Interviewer: The target is an Rrf2 family transcriptional regulator from Rhizobium: MSVLLDLGIRLLVLAAARAPDKVTIRETAASCAASHAHLAKAANRLVKGGFLCSLRGRRGGLKLALPPEAIDLGAVVQSLLGSQPACHVRDEVLVGWRRVQDEAASAYVRHLAKMTLSDIL

The starting minibinder is: SAEEEDRFFARLEAFVLRELRGYPDLRDANEEDFDAFLEEDEEFRRRFEEEFEIDEDDEDYEDLLDDFPFYMMAAVDQIYEEEEAAAAAQ

A model of the two together, with the target as the first chain:
């Protein structure tokens, strides 16, 4: 399982548990012994995906941008895993393998798209 | 490797924390404000580039800069925690 996926889902679950209060990157990192950098990257992807929003000031941090029942897990996974950098050189030996992997990844995302954050709280 | 990545980000966190102490107006900032600051303040970007010996030609530069507002948010949170701890110790 991707570290980024695990940390991103963790951020969302904690944000839901803390609602309407915020959660911070530092507080999340301390709770699970995770790197601040990985959490920052996960937070960035979730904010850009529209699942979290950032707050200003002393009461700053992150909170859910949508209610949990409106947060599609397929969309979350797609935001957290994103576009992997394409290889600039075609790997002709692995073409068939990559095709099958892409099909599996699509099926994984489609399955999760039937579920929301509410389903894992 | 994971150890090399952890050392890099610890150094990055220390750099950001040090720099933000010189910008007290950013202590009220959110992600969007930091994004705007990074676009406008060429001097901060130059100091970052010198500190890490990196520039816009490096493969990872844009990804790193894209995540920077969230590193800055974490640093602001730490500054507030330190101030609260100091106040409580009075």
């Amino acid at each position: 399982m991707s570290v980024l996926l695990d940390l991103g889902i963790r951020l969302l679950v904690l944000a839901a548990a803390r609602a309407p209060d915020k959660v911070t990157i530092r507080e999340t990192a301390a709770s699970c012994a995770a790197s601040h950098a990985h959490l920052a990257k996960a937070a960035n992807r979730l904010v850009k995906g529209g699942f979290l929003c950032s707050l200003r000031g002393r009461r700053g941090g992150l909170k859910l941008a949508l209610p949990p029942e409106a947060i599609d897990l397929g969309a979350v996974v797609q935001s957290l895993l994103g576009s992997q950098p394409a290889c600039h050189v075609r790997d002709e030996v692995l073409v068939g393998w990559r095709r099958v992997q892409d099909e599996a990844a699509s099926a994984y995302v489609r399955h999760l798209a039937k579920m929301t954050l509410s389903d894992i709280l | 490797s994971a150890e090399e990545e952890d050392r890099f980000f610890a150094r990055l966190e220390a750099f950001v924390l040090r720099e933000l102490r010189g910008y007290p107006d950013l202590r009220d900032a959110n992600e969007e404000d930091f994004d705007a600051f990074l676009e406008e303040d060429e001097e901060f970007r130059r100091r970052f580039e010198e500190e890490f010996e990196i520039d816009e030609d490096d493969e990872d530069y844009e990804d790193l800069l894209d995540d920077f507002p969230f590193y800055m948010m974490a640093a602001v949170d730490q500054i507030y925690e330190e101030e609260e701890a100091a106040a409580a110790a009075q």

Designer: All structures and binding effects here come from computation, not measurement.

Interviewer: The first candidate makes D63E, D67F and M73E in the binder's fourth helix. Asp63 has no steady partner, Asp67 forms a salt bridge with target Lys41 and a hydrogen bond to Asn44, and Met73 rests against target Ser54. Do these mutations leave binding intact?

Designer: No, predicted binding is severely impaired. No reliable pose emerges, and the three mutations' effects cannot be separated.

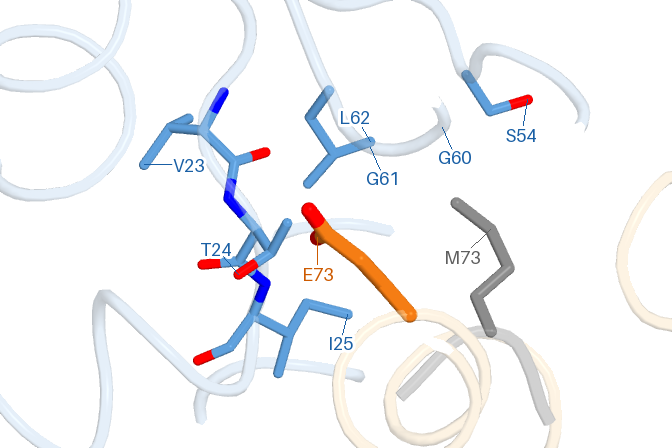
M73E is overlaid on the parent's pose, with the old side chain gray, the new one orange, and target residues including Ile25, Ser54 and Leu62 blue. Only one of the repeated predictions is pictured each time, with dashes for its possible hydrogen bonds; the text follows the consensus of the predictions, so the two can differ.

Interviewer: Take D67F and M73E with E53G instead, at a binder loop position without steady target contact. Is binding up, down or flat?

Designer: Far down in the prediction, again without a dependable pose. Suspicion falls on the mutations these candidates share.

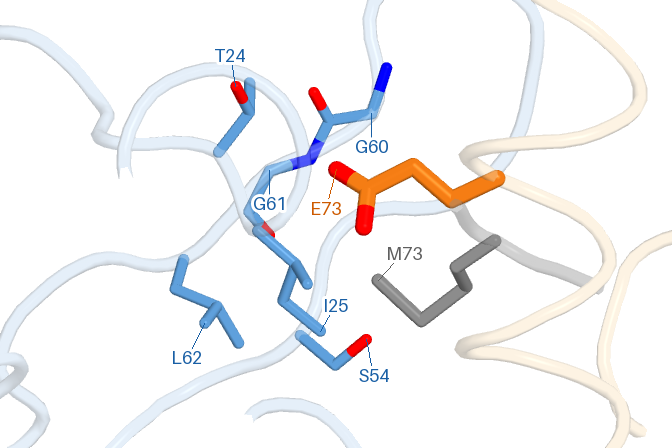
M73E is shown with target Ile25, Ser54 and Leu62.

Interviewer: Binder Phe70, in helix 4, nestles among target Ile25, Ala40, Ala43, Asn44 and Val47. Rate F70D as positive, negative or null for affinity.

Designer: Strongly negative, by prediction, with no convincing placement. This largely nonpolar patch probably cannot repay the cost of stripping water from a charged aspartate.

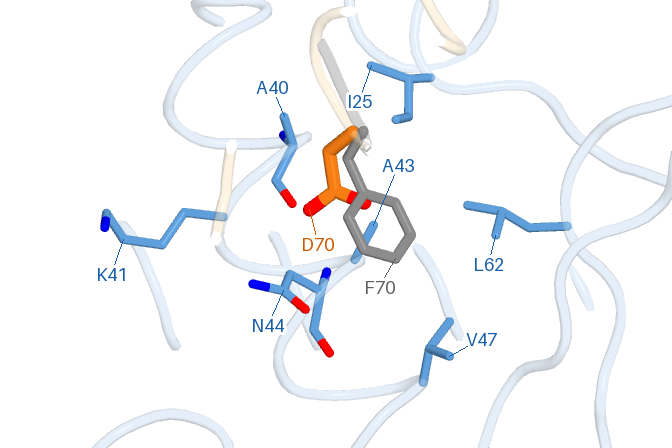
F70D is overlaid on the parent's pose amid target Ile25, Ala40, Asn44 and Val47.

Interviewer: Does M73S alone, shortening the side chain beside target Ser54, make this binder stickier?

Designer: No, it is modelled as less sticky. Ser73 has no steady contact, and the pose shifts. Binder Glu5 gains a salt bridge to target Lys41, but Asp28 loses its backbone hydrogen bond to target Gly57, and Asp33 its bridge to target Arg56. Methionine's bulk may help seat the helix.

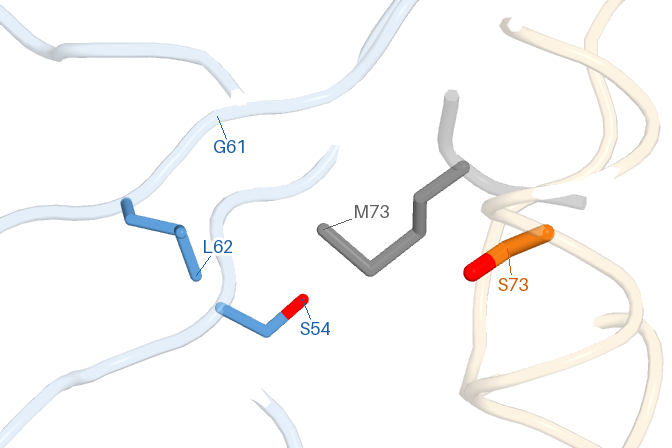
M73S appears with target Ser54, Gly61 and Leu62.

Interviewer: F70A removes the ring lying among target Ile25, Ala40 and Val47 without adding charge. Does binding survive intact?

Designer: No, computed binding is far weaker, and the pose is uncertain. Since both alanine and aspartate fare badly, this patch probably needs filling with a large hydrophobic group.

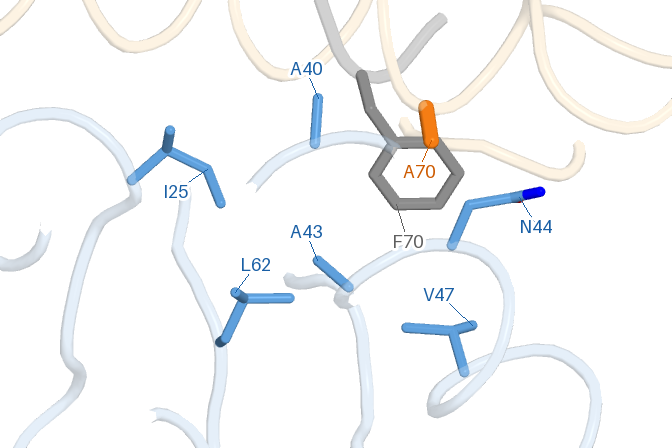
F70A is drawn among target Ile25, Ala40, Ala43 and Val47.

Interviewer: Now pair D63E, which alters no steady contact, with M73E beside target Ser54, leaving binder Asp67 alone. Up, down or flat?

Designer: Sharply down, the prediction says, with no trustworthy pose. Every candidate carrying M73E has fared this way. It is never isolated, but the M73S result also suggests that methionine suits this spot better than polar side chains.

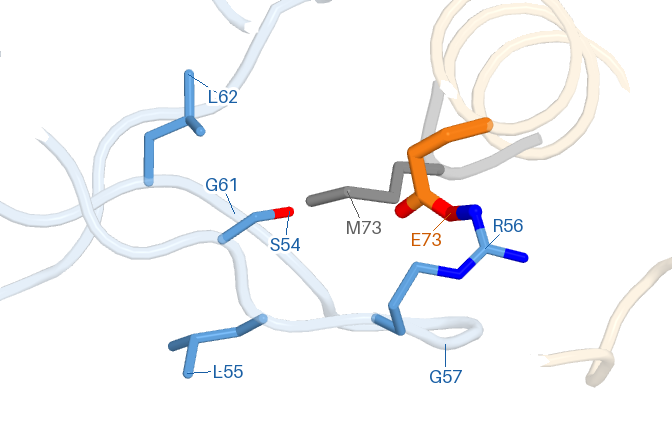
M73E is shown with target Ser54, Leu55, Arg56 and Gly57.

Interviewer: Binder loop residue Ala29 grazes target Leu55 and Arg56, while Glu83 in helix 4 has no steady partner. How do you rate A29L with E83R?

Designer: Very negative for expected affinity. The binder has no reliable placement, and those sparse contacts don't explain why.

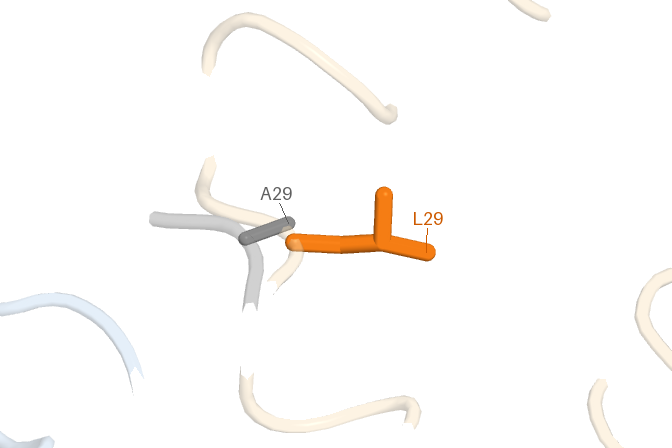
A29L is overlaid on the parent's pose, with no target residue near enough to draw.

Interviewer: E13D shortens a helix 1 residue with no steady contact, and D67F gives up the polar links to target Lys41 and Asn44. Is this candidate stickier?

Designer: Yes, it is predicted to be stickier, and it becomes the parent sequence. Phe67 lies across target Ala37, Ala40, Lys41 and Asn44, and binder Phe70 reaches target Leu62. Asp13 still lacks a partner. Covering alanines and the lysine's hydrocarbon stem plausibly outweighs the lost salt bridge, though neither mutation is isolated.

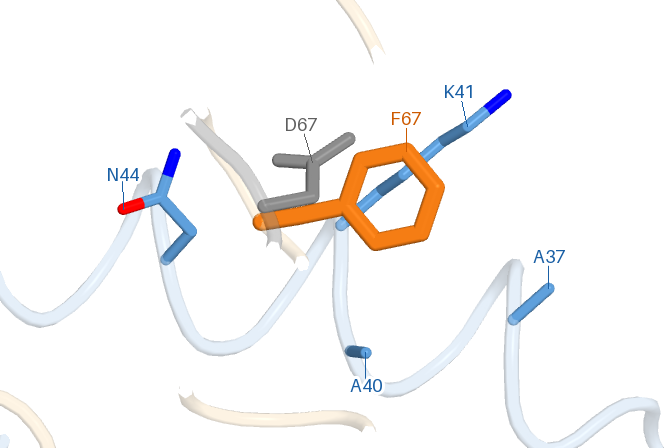
D67F appears with target Ala37, Ala40, Lys41 and Asn44.

Interviewer: Binder Phe9, in helix 1, leans on target Ala37. Does F9Y leave binding intact?

Designer: Yes, predicted binding is essentially untouched, and the parent sequence stays. Tyr9 still meets Ala37, although binder Glu32 loses a salt bridge to target Arg56. The added hydroxyl seems merely tolerated.

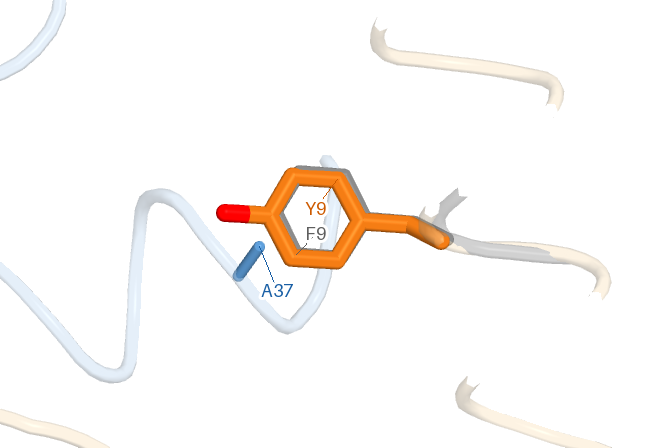
F9Y is shown beside target Ala37.

Interviewer: Binder Tyr71, in helix 4, contacts target His36 and Ala37. Does Y71T send binding up or down, or leave it flat?

Designer: Down, as modelled. Thr71 keeps only Ala37. Helix 1 gains contacts, while binder Asp28 and Asn30 let go of target Gly57 and Ser54. A small, partly polar side chain may cover this surface poorly.

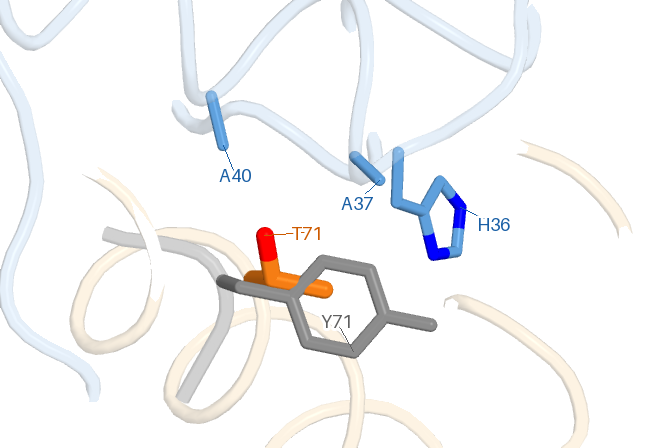
Y71T is drawn with target His36, Ala37 and Ala40.

Interviewer: Binder loop residue Asn30 lies along target Ser54, Leu55 and Arg56, and Phe67 covers the patch around target Ala40. Positive, negative or null for N30D plus F67L?

Designer: Heavily negative in the prediction, with no credible pose. Losing the ring's broad face could matter, but this pair cannot establish that.

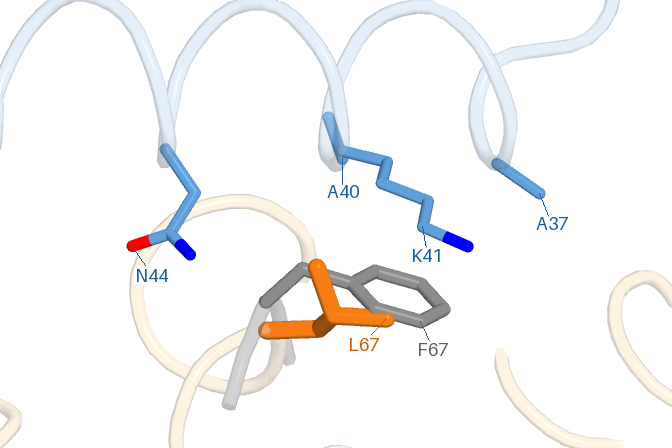
F67L appears with target Ala37, Ala40, Lys41 and Asn44.

Interviewer: F9Y and Y71V change the rings touching target Ala37, while E81Y, in helix 4, removes salt bridges to target Arg26 and Arg59. Do they make the binder stickier?

Designer: Yes, stickier by computation, and all three enter the parent sequence. On the target, Ala37 and His38 meet the new Tyr9, Ala37 and Ala40 meet Val71, and Arg26 meets Tyr81. Binder Leu12 reaches Ala37 too, and Asp13 hydrogen bonds to the target's His36 backbone, though some loop contacts go. Valine is threonine's size but nonpolar, so it may suit the alanines while letting helix 1 approach. Still, the credit belongs to the combination.

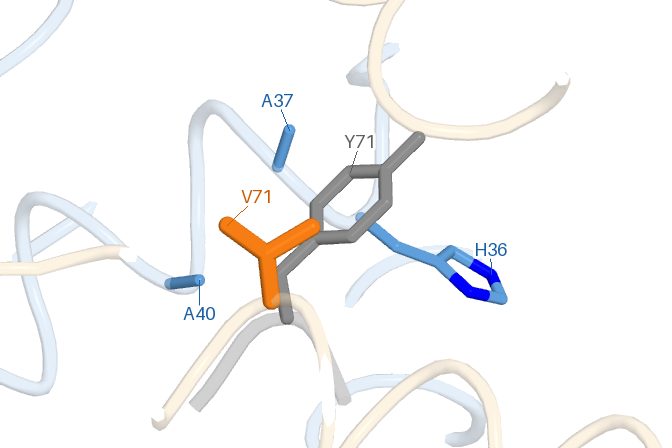
Y71V is shown with target His36, Ala37 and Ala40.

Interviewer: Binder Asn30 now rests on target Arg56, and Ala74, in helix 4, on target Ile25. Do N30E and A74K leave binding intact?

Designer: No, they greatly impair predicted binding and leave the pose unresolved. A long, charged lysine may fit badly against isoleucine, though N30E could contribute.

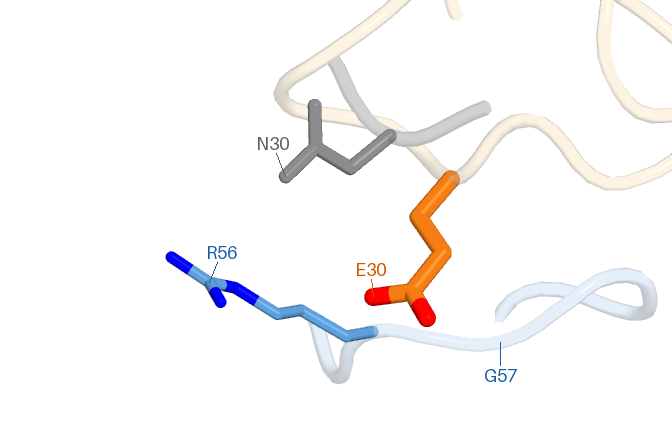
N30E is drawn with target Arg56 and Gly57.

Interviewer: Binder Asp13 hydrogen bonds to the backbone of target His36 and Ala37. Asp66, in helix 4, bonds to target Asn44 and pairs with Lys48. Up, down or flat for D13M with D66E?

Designer: Far down, as computed. Met13 has no steady contact and Glu66 only brushes Asn44. New polar contacts from binder Glu5 and Asp6 don't compensate. Methionine cannot reproduce the carboxylate's hydrogen bonds, and glutamate may be too long for its site; either could be responsible.

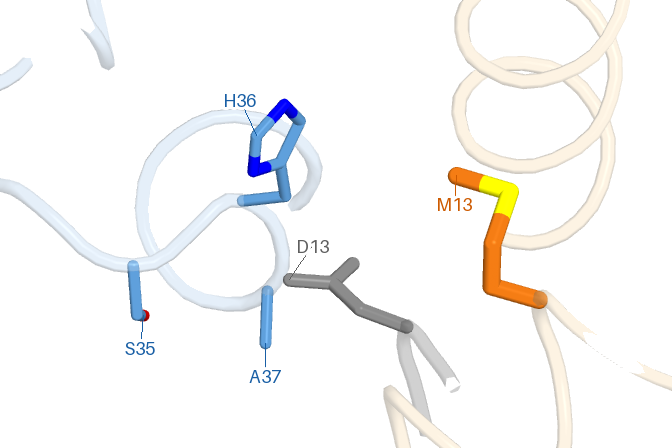
D13M appears with target Ser35, His36 and Ala37.

Interviewer: Rate N30D by itself, at the loop position touching target Arg56.

Designer: Null for predicted affinity, so it is not carried forward. Asp30 keeps that contact without gaining a salt bridge. This points toward F67L as the trouble in the earlier pair, although the parent sequence differs.

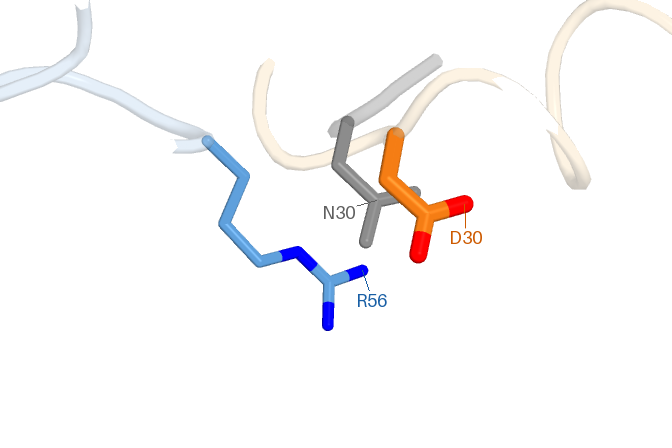
N30D is shown beside target Arg56.

Interviewer: A74Q and Y81Q replace the binder residues against target Ile25 and Arg26, respectively. Is the result stickier?

Designer: No, it is expected to be much less sticky. Gln74 still meets Ile25, but Gln81 only skims target Arg26, Gly57 and Arg58. Binder Val71 loses target Ala40, and Asp77 loses its salt bridge to Arg26. Crowding at 74 and losing the ring at 81 are both plausible causes.

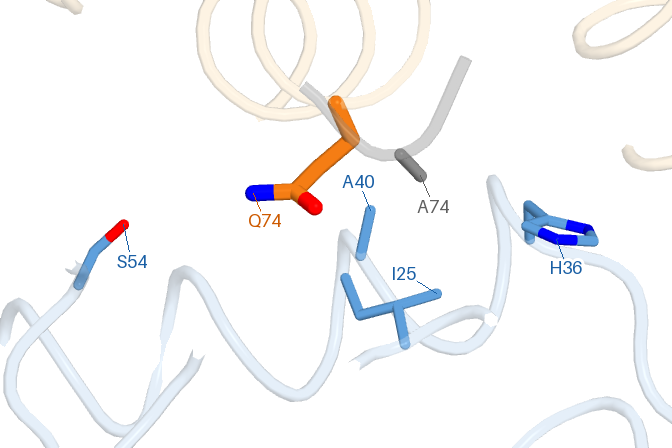
A74Q is drawn with target Ile25, His36, Ala40 and Ser54.

Interviewer: Binder loop residue Arg27 lightly touches target Gly57 and Arg58. Does R27F leave binding intact?

Designer: Yes, and it improves predicted binding, so it joins the parent sequence. Phe27 only grazes Gly57, which doesn't explain the gain. Elsewhere, binder Tyr80 reaches Gly57, and Asp66 adds a backbone hydrogen bond with target Lys48. Removing a positive charge near the target's arginines may help.

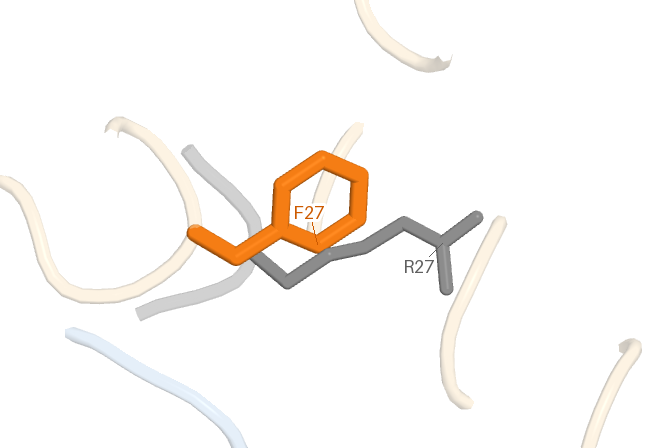
R27F is shown with no target residue close enough to draw.

Interviewer: Its neighbor Asp28 just brushes target Arg56 and Gly57. Up, down or flat for D28Y?

Designer: Down, by prediction. Tyr28 hardly reaches target Arg58, the contacts just gained disappear, and binder Glu84 loses its salt bridge to Arg58. A negative charge may suit this basic neighborhood even without close contact.

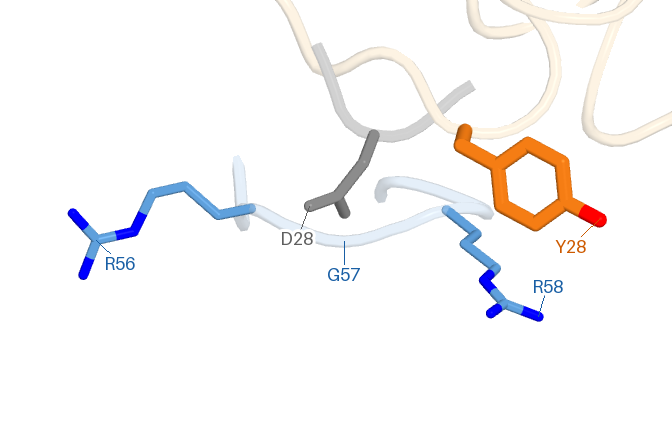
D28Y appears with target Arg56, Gly57 and Arg58.

Interviewer: In helix 4, binder Phe67 now sits against target Lys41 and Asn44, and Tyr80 against target Gly57 and Arg58. How do you rate F67L with Y80F?

Designer: Strongly negative for modelled affinity. Leu67 touches target Ala40 and Lys41, and Phe80 keeps only Arg58. Binder Asp63 loses salt bridges to target Lys41 and Arg45, and Asp66 its hydrogen bond to Asn44. Both candidates with Leu67 fare badly, suggesting that the ring supports nearby polar contacts, but the missing hydroxyl at 80 may also count.

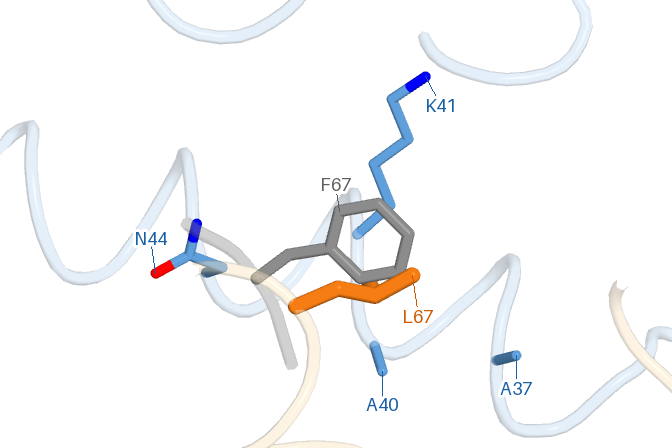
F67L is drawn among target Ala37, Ala40, Lys41 and Asn44.

Interviewer: Which design is best overall?

Designer: The one carrying F9Y, E13D, R27F, D67F, Y71V and E81Y. It is predicted to bind far better than the start, with a confidently modelled interface: SAEEEDRFYARLDAFVLRELRGYPDLFDANEEDFDAFLEEDEEFRRRFEEEFEIDEDDEDYEDLLDFFPFVMMAAVDQIYYEEEAAAAAQ

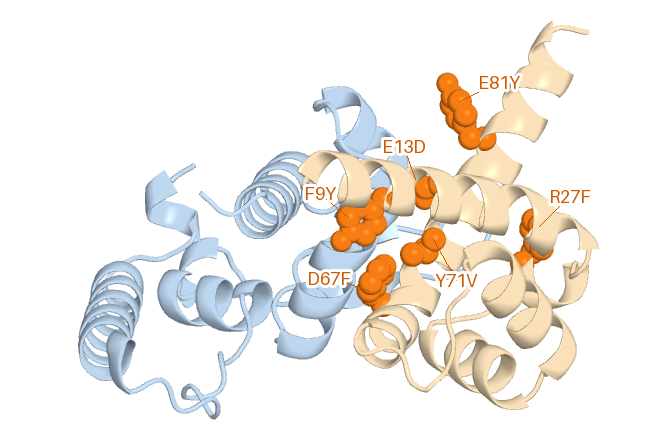
The whole final complex has the target in pale blue and the binder in pale orange, with side chains that differ from the start as orange spheres.

Interviewer: What does this target want from a binder?

Designer: The predictions favor a hydrophobic face on helix 4. The clearest need is a large nonpolar side chain at 70, against target Ala40, Asn44 and Val47. Methionine is preferred at 73. Combined mutations suggest an aromatic ring at 67, valine at 71 and a small alanine at 74, beside target Ile25.

Around that face, they favor acids: binder Asp13 at the backbone of target His36 and Ala37, Asp63 and Asp66 toward target Lys41, Arg45 and Lys48, and Asp77, Glu83 and Glu84 toward target Arg26 and Arg58. Binder tyrosines at 9, 80 and 81 add contact with target His38, Arg58 and Arg26, respectively, though most of these roles are not isolated. In the binder's loop, phenylalanine is favored over arginine at 27, and aspartate over tyrosine at 28.

They disfavor shrinking Phe70, putting polar or charged replacements at 70 or 73, and threonine at 71. Less certainly, they also weigh against leucine at 67, long side chains at 74, and replacing the aspartates at 13 and 66.